# An antibody Fv against a DUF6265 protein, mutation by mutation

Our starting design was an antibody Fv that lay across the strands of a DUF6265 domain-containing protein from Alteromonadales, with CDR-H3 at the centre of the interface. Every structure and every effect on binding here was computed, and none was measured.

The target: MGGSMMGAFKLVVEDQVQFYEIETISQVNDTLMFRLKHFNKDLTGWEEKDKTVDFKLVKVTDNKVYFNGLTLERINDNEINIYVAIEQEGNTTEEKFNYKRVE

The starting Fv: VH: QVQLVQSGAEVKKPGSSVKVSCKASGGTSDYYSISWVRQAPGQGLEYLGEVIVRGGIANYNKKFKGRVTITADKSTSTAYMELSSLRSEDTAVYYCARADFNGFSFIRYGDYWGQGTMVTVSS VL: DVVMTQSPLSLPVTLGQPASISCRSSQSLLTKNGATYLNWFQQRPGQSPRRLIYKVSYRSSGVPDRFSGSGSGTDFTLKISRVEAEDVGVYYCMQDSTFRLTFGQGTKLEIK

A model of the two together, with the target as the first chain:
């Protein structure tokens, strides 16, 4: 498929977009990378043009893809969970985000 | 370690403006916000607003009716809070506080506070 | 905006005895991702606030284990199992489950 996957997120507060986040999953240097950038609503970027926030592949199982810092879990063909590890003050907590396919 | 250093105390007349700075140093995350919280003498903590430093996006407490402006300079890691049309009720210690985010989620973590800036409004 | 209400507002306690502070929010703090971002802060006399507890029950680094947090939905509690002299100060709950943060009124803890 020559494939990459992409996702998008926007934070909306009181009917006003605060920022966008654009994510991709693609093959880079013989591994899989989850990468993202942030943009203000006028598309001014938070990261410099050659910089991304990166999460490198650790392992793949039947229904999960493990990146360094986040894990994707397939629920069905149209729905995934993303689990984010947050390390805070000697504790590691996990935050769950449910994503649904949009065409 | 993250340190937040605020500008010095201010004495102001009613109707004027004050601008307090908060310089962040140290820290390993490029993704953080600076919040502003004030405390009038003998009173509790009151949130004024925050700025996401990297994006320059500010969020405000509606109580201040547009009197507060919060900005950031990413290149100097410094946030600013400007309060205009000062009244005697604005006499307070003004704190800045930092919270970090990871690069994927907008969930605040960490807890770093400046030393406070006393702003006195008197005739 | 979410209103945070603390009880009691003044709490005199004998050294070595337990203390308990209640915090109630005007709406549920449970977010869509299943987490509750309820915090407890301590402000000792003359100092900046510091966080004691985050996400209802996690202790911040360096916070003694005599401090514990609990609760869900709209009702939350901070407990000190055995009050020490260094615990004097004002305690605030704060929520960041919404975009704008809000604090409770504060509870002043004093040694009797």
């Amino acid at each position: 498929m020559g494939g990459s996957m992409m996702g998008a997120f926007k934070l909306v507060v009181e009917d006003q977009v605060q920022f966008y986040e654009i994510e991709t999953i693609s093959q880079v240097n013989d591994t899989l990378m989850f990468r993202l950038k942030h943009f203000n609503k006028d598309l001014t970027g938070w990261e410099e043009k050659d910089k991304t926030v990166d999460f490198k592949l650790v392992k793949v199982t039947d229904n999960k893809v493990y990146f360094n810092g986040l894990t994707l879990e397939r629920i069905n063909d149209n729905e995934i969970n993303i689990y984010v590890a947050i390390e805070q003050e000697g504790n590691t907590t996990e935050e769950k985000f449910n994503y649904k396919r949009v065409e | 370690q993250v340190q937040l250093v605020q500008s010095g105390a201010e004495v102001k007349k009613p109707g004027s403006s004050v601008k307090v700075s908060c310089k962040a140093s140290g820290g390993t995350s490029d993704y953080y916000s600076i919040s502003w919280v004030r405390q009038a003498p003998g009173q509790g903590l009151e949130y004024l607003g925050e700025v996401i430093v990297r994006g320059g996006i500010a969020n405000y407490n509606k109580k201040f009716k547009g009197r507060v402006t919060i900005t950031a300079d990413k290149s100097t890691s410094t946030a600013y809070m400007e309060l205009s049309s000062l009244r005697s009720e604005d006499t307070a210690v003004y704190y800045c506080a930092r919270a970090d985010f990871n690069g994927f989620s907008f969930i605040r973590y960490g807890d770093y506070w400046g030393q406070g800036t006393m702003v006195t409004v008197s005739s | 905006d979410v209103v945070m209400t603390q009880s009691p507002l003044s709490l005199p306690v004998t050294l070595g005895q337990p203390a308990s502070i209640s915090c109630r929010s005007s709406q549920s703090l449970l977010t869509k991702n299943g987490a509750t971002y309820l915090n407890w802060f301590q402000q000792r006399p003359g100092q900046s606030p510091r966080r004691l507890i985050y996400k209802v029950s996690y202790r911040s680094s360096g916070v003694p284990d005599r401090f514990s947090g609990s609760g869900s939905g709209t009702d939350f509690t901070l407990k000190i199992s055995r009050v020490e002299a260094e615990d004097v100060g004002v305690y605030y709950c704060m929520q960041d489950s919404t975009f704008r943060l809000t604090f409770g009124q504060g509870t002043k803890l004093e040694i009797k």

Numbering runs sequentially along each chain. I label antibody residues heavy or light; all others belong to the target.

In the middle, heavy F104 sat in a hydrophobic pocket that included target F34, L36, L70 and V84. On one side, CDR-H1 and CDR-H2 gathered around target W46. On the other, the light chain met the polar stretch from target Q88 to E95.

## Trial 1. Light R59G

Light R59G ranked about the same as the start, which we kept. This CDR-L2 position hydrogen-bonded to target N91 through its backbone, something glycine did as well.

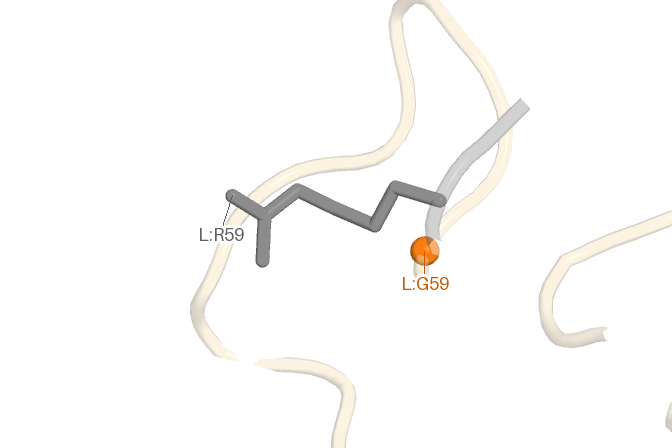
Light R59G, old side chain gray and new orange, with no target residue (blue in other close-ups) near enough to draw. Here and below, any dashes link polar atoms that lie close in one sampled model; the text follows the consensus of the predictions, so the two can differ.

## Trial 2. Heavy G103V

Heavy G103V left predicted affinity essentially unchanged and was set aside. Valine kept this CDR-H3 position's backbone hydrogen bond to target H38 and added packing against V53. Meanwhile, heavy Y31 and heavy F104 lost some contacts, perhaps offsetting the gain.

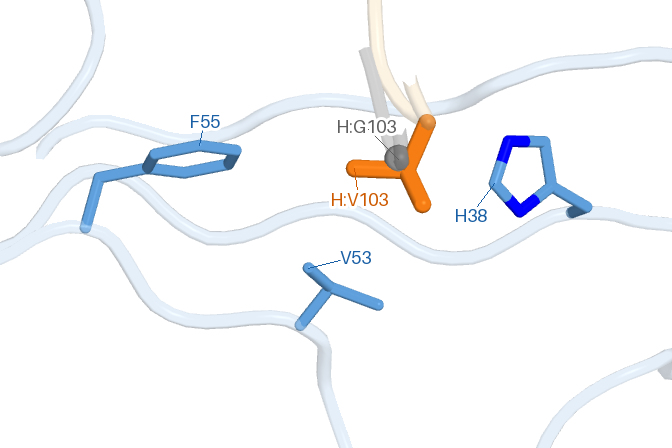
Heavy G103V with target H38, V53 and F55.

## Trial 3. Heavy S105H

Heavy S105H ranked better and became the best design so far. In CDR-H3, serine had touched only target F97. Histidine lay against F9, F97 and Y99, hydrogen-bonded to Y99, and made a backbone hydrogen bond to E21. A ring with polar nitrogens plausibly suited this aromatic patch and its tyrosine hydroxyl.

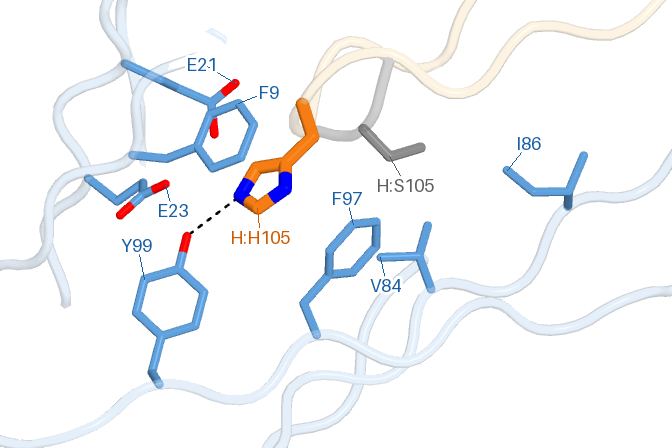
Heavy S105H with target F9, E21, F97 and Y99.

## Trial 4. Heavy F104W

With heavy F104W, predicted affinity decreased, so phenylalanine stayed. Tryptophan retained the pocket contacts and even reached target F55. But look at its neighbours: heavy H105 lost its packing against target Y99, and heavy I107 against V84. The larger ring may have displaced the surrounding loop.

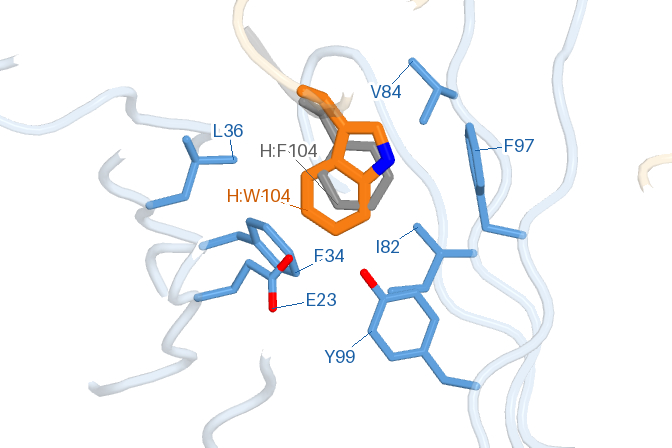
Heavy F104W with target F34, L36, V84 and Y99.

## Trial 5. Heavy G103P

Heavy G103P was more likely to bind, by the model, and was carried forward. Proline preserved the backbone bond to target H38 and added contact with V53. Valine had done that too without benefit, so the advantage probably came from proline restricting the loop's backbone to a suitable shape.

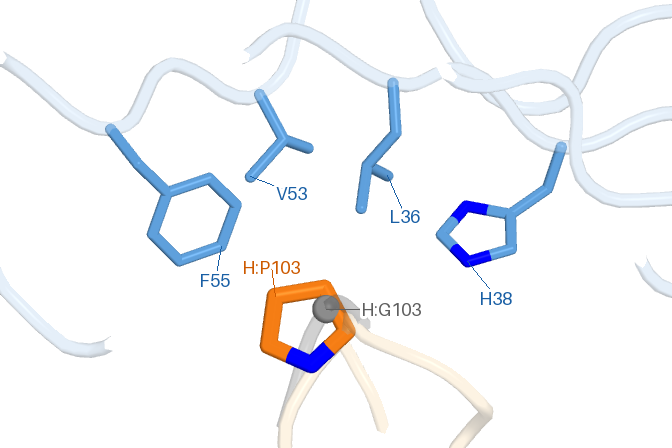
Heavy G103P with target L36, H38 and V53.

## Trial 6. Heavy A58S/F104R

Heavy A58S/F104R ranked far worse and was dropped. In CDR-H2, serine just grazed target Q18, where alanine had made no lasting contact. Arginine kept the pocket contacts with target L36, L70 and V84 but lost F34, I82, F97 and Y99. Burying a charge there was the likelier problem, although neither mutation was tested alone.

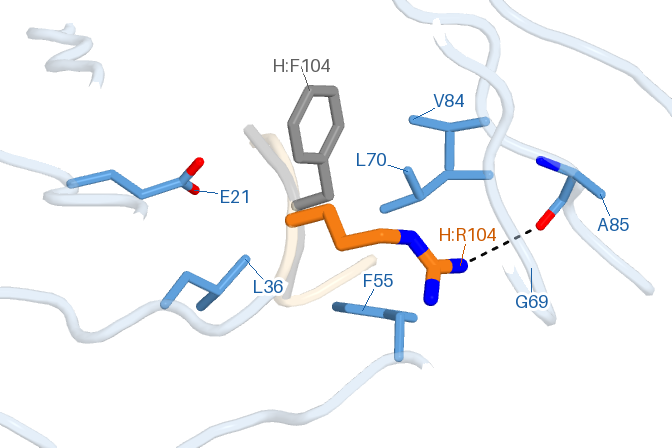
Heavy F104R with target L36, L70 and V84.

## Trial 7. Heavy Y109P/light Y58H

Heavy Y109P/light Y58H sharply decreased predicted affinity, and both tyrosines stayed. In CDR-H3, proline touched target Q88 but gave up the backbone hydrogen bond to it and the packing against I86. In CDR-L2, histidine held target T93 but lost N91. Proline lacks a backbone NH and may have distorted its loop, but we cannot separate the two effects.

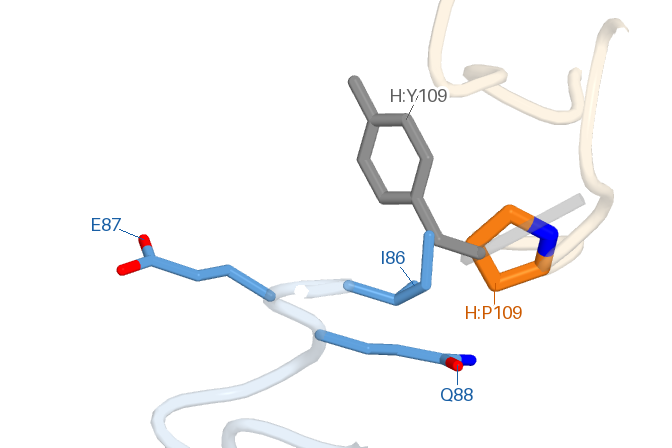
Heavy Y109P with target I86, E87 and Q88.

## Trial 8. Heavy A99I/light T98P

With heavy A99I/light T98P, predicted affinity increased, making this the best design so far. Heavy position 99, at the base of CDR-H3, had no consistent target contact before or after. In CDR-L3, proline reached target L11, whereas threonine had had no stable partner. Heavy F106 also gained L11, while a few other contacts were traded. Hydrophobic packing or loop support could have helped; neither mutation can take sole credit.

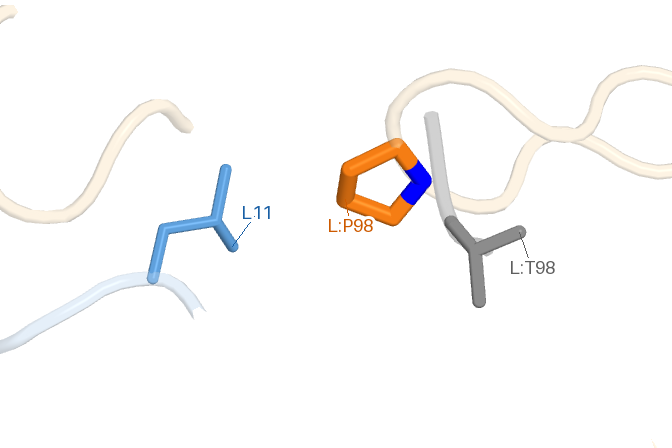
Light T98P with target L11.

## Trial 9. Heavy P103L

Heavy P103L was less likely to bind, by the model, so proline remained. Leucine kept the bond to target H38 and the contact with V53, and also leaned against H38, while heavy Y31 lost V53. Again, backbone shape seemed to matter more here than side-chain bulk.

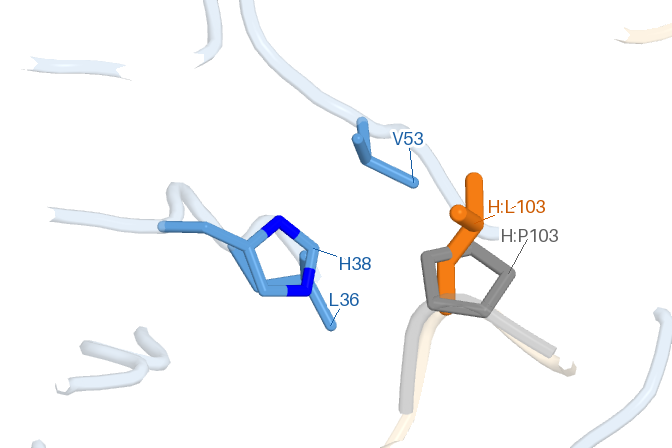
Heavy P103L with target L36, H38 and V53.

## Trial 10. Heavy R54I/N102S

Heavy R54I/N102S ranked about level with the best design so far and was not adopted. In CDR-H2, isoleucine still rested against target W46 but lacked arginine's hydrogen bond to its backbone. In CDR-H3, serine only brushed I86, where asparagine had packed. Neither interaction appeared essential.

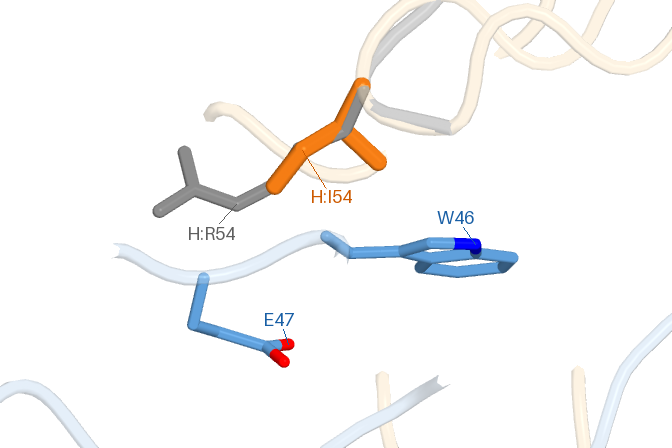
Heavy R54I with target W46 and E47.

## Trial 11. Heavy R54I

Heavy R54I alone also made no real difference to predicted affinity, and arginine stayed. Packing against target W46 survived while the hydrogen bond disappeared. That suggests the bond contributed little, and that the previous pair had not hidden two opposing effects.

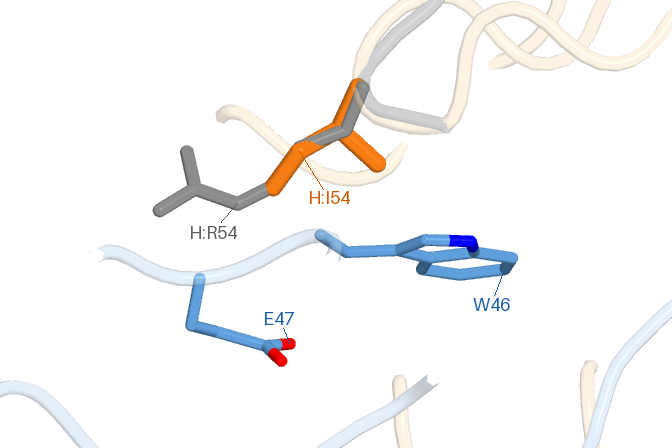
Heavy R54I beside target W46 and E47.

## Trial 12. Heavy N102F

Heavy N102F was about as likely to bind, by the model, and was left behind. Asparagine had touched target I86, and phenylalanine extended that to F55 and V84. The contacts do not explain why the extra packing brought no gain.

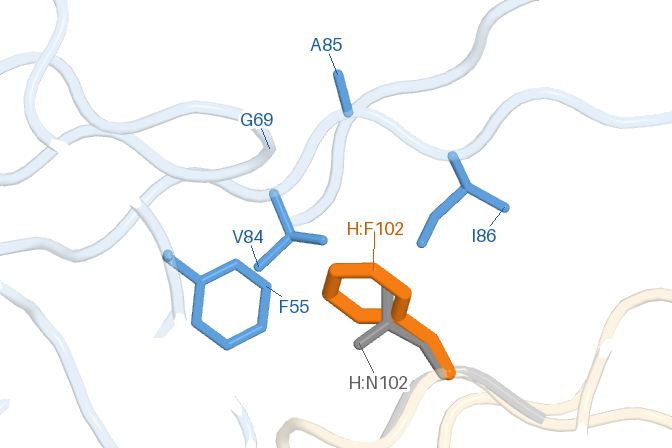
Heavy N102F with target F55, V84 and I86.

## Trial 13. Heavy N102F/F104P

Heavy N102F/F104P ranked worse and was discarded. Heavy F102 met target F55 and V84 instead of I86. Heavy P104 reached only L36 and F55, abandoning most of the pocket. Since heavy N102F alone had been neutral, the loss probably came from replacing the pocket's aromatic ring with proline.

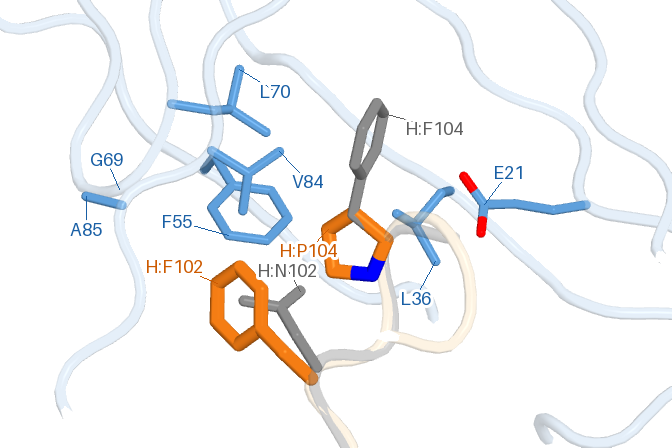
Heavy N102F/F104P with target L36, F55, L70 and V84.

## Trial 14. Heavy Y109F

Predicted affinity held steady with heavy Y109F, and we kept tyrosine. Phenylalanine still covered target I86 and Q88, though the backbone hydrogen bond to Q88 was gone. Both that bond and the hydroxyl therefore looked dispensable, so losing the bond is unlikely to explain trial 7 by itself.

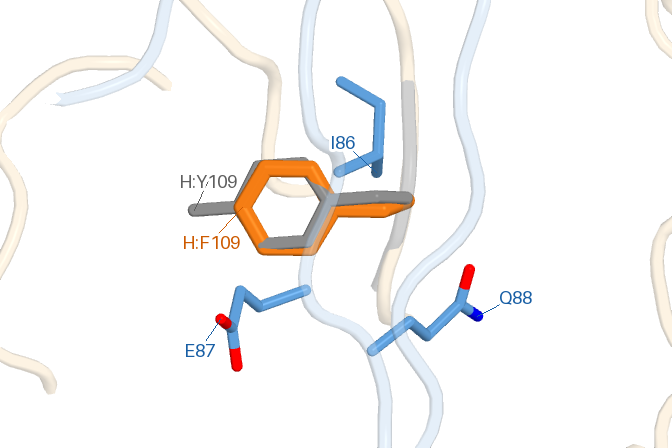
Heavy Y109F with target I86, E87 and Q88.

## Trial 15. Light F99L

Light F99L ranked much the same and was not retained. Leucine maintained this CDR-L3 position's contacts with target L11 and Q18 and added V13. Apparently a nonpolar side chain could serve here without being aromatic.

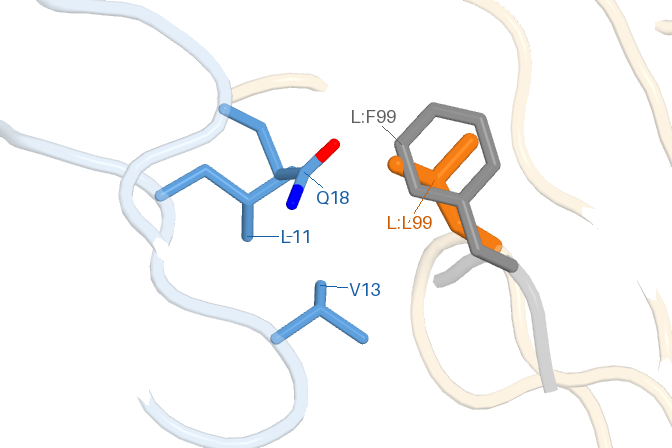
Light F99L with target L11, V13 and Q18.

## Trial 16. Heavy R54S/light S60P

Heavy R54S/light S60P was neither more nor less likely to bind, by the model, and was passed over. Even serine touched target W46, though without arginine's hydrogen bond. In CDR-L2, proline replaced a hydrogen bond to target E89 with packing. Both sites seemed tolerant, at least in combination.

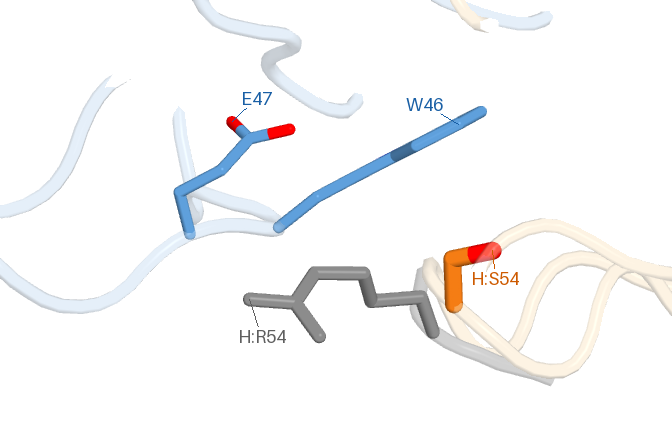
Heavy R54S with target W46 and E47.

## Trial 17. Heavy G55S/F106W

Heavy G55S/F106W left the ranking about where it was, so neither mutation was kept. In CDR-H2, serine preserved the backbone bond to target N40 and added contact with W46. In CDR-H3, tryptophan met L11 and F19 just as phenylalanine had, its larger ring finding no new partner.

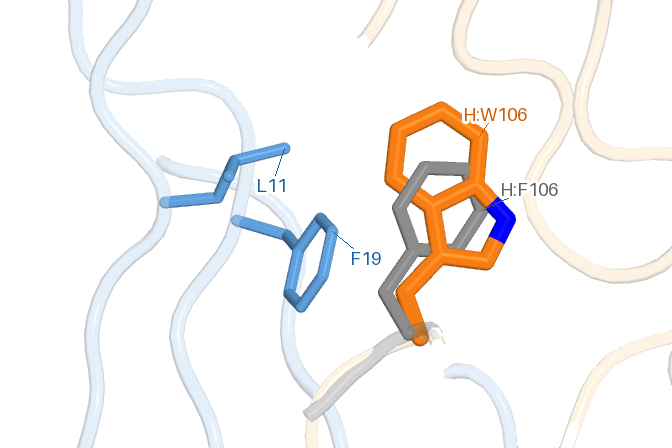
Heavy F106W with target L11 and F19.

## The resulting design

The overall best came from trial 8, carried heavy A99I/G103P/S105H and light T98P, and ranked far better than the start. Its interface was predicted with confidence, though actual binding remains unknown.

Its sequence: VH: QVQLVQSGAEVKKPGSSVKVSCKASGGTSDYYSISWVRQAPGQGLEYLGEVIVRGGIANYNKKFKGRVTITADKSTSTAYMELSSLRSEDTAVYYCARIDFNPFHFIRYGDYWGQGTMVTVSS VL: DVVMTQSPLSLPVTLGQPASISCRSSQSLLTKNGATYLNWFQQRPGQSPRRLIYKVSYRSSGVPDRFSGSGSGTDFTLKISRVEAEDVGVYYCMQDSPFRLTFGQGTKLEIK

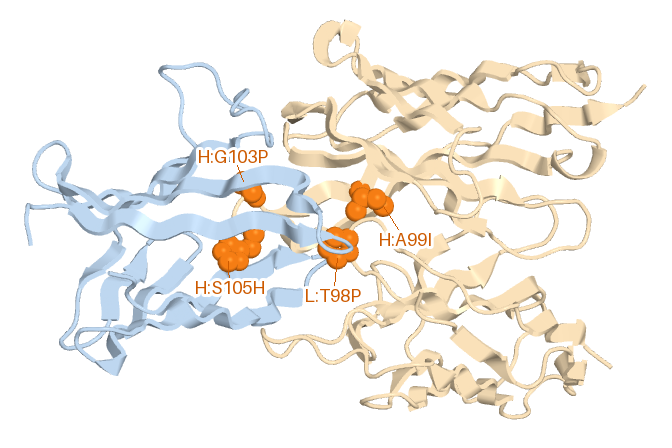
The final complex, target pale blue and antibody pale orange, with side chains that differ from the start as orange spheres.

So what does this target want? The predictions favored an interface carried by CDR-H3: proline at heavy 103, probably to hold the loop's shape; phenylalanine at heavy 104 to fill the hydrophobic pocket; and histidine at heavy 105 to combine ring packing with hydrogen bonding. They also favored heavy I99 and light P98 as a pair, and accepted either tyrosine or phenylalanine at heavy 109. Heavy 54, heavy 102 and light 99 allowed some freedom.

They argued against a larger ring at heavy 104 and against leucine in place of heavy P103. On the evidence of paired mutations, they also disfavored arginine or proline at heavy 104, and proline at heavy 109 together with histidine at light 58.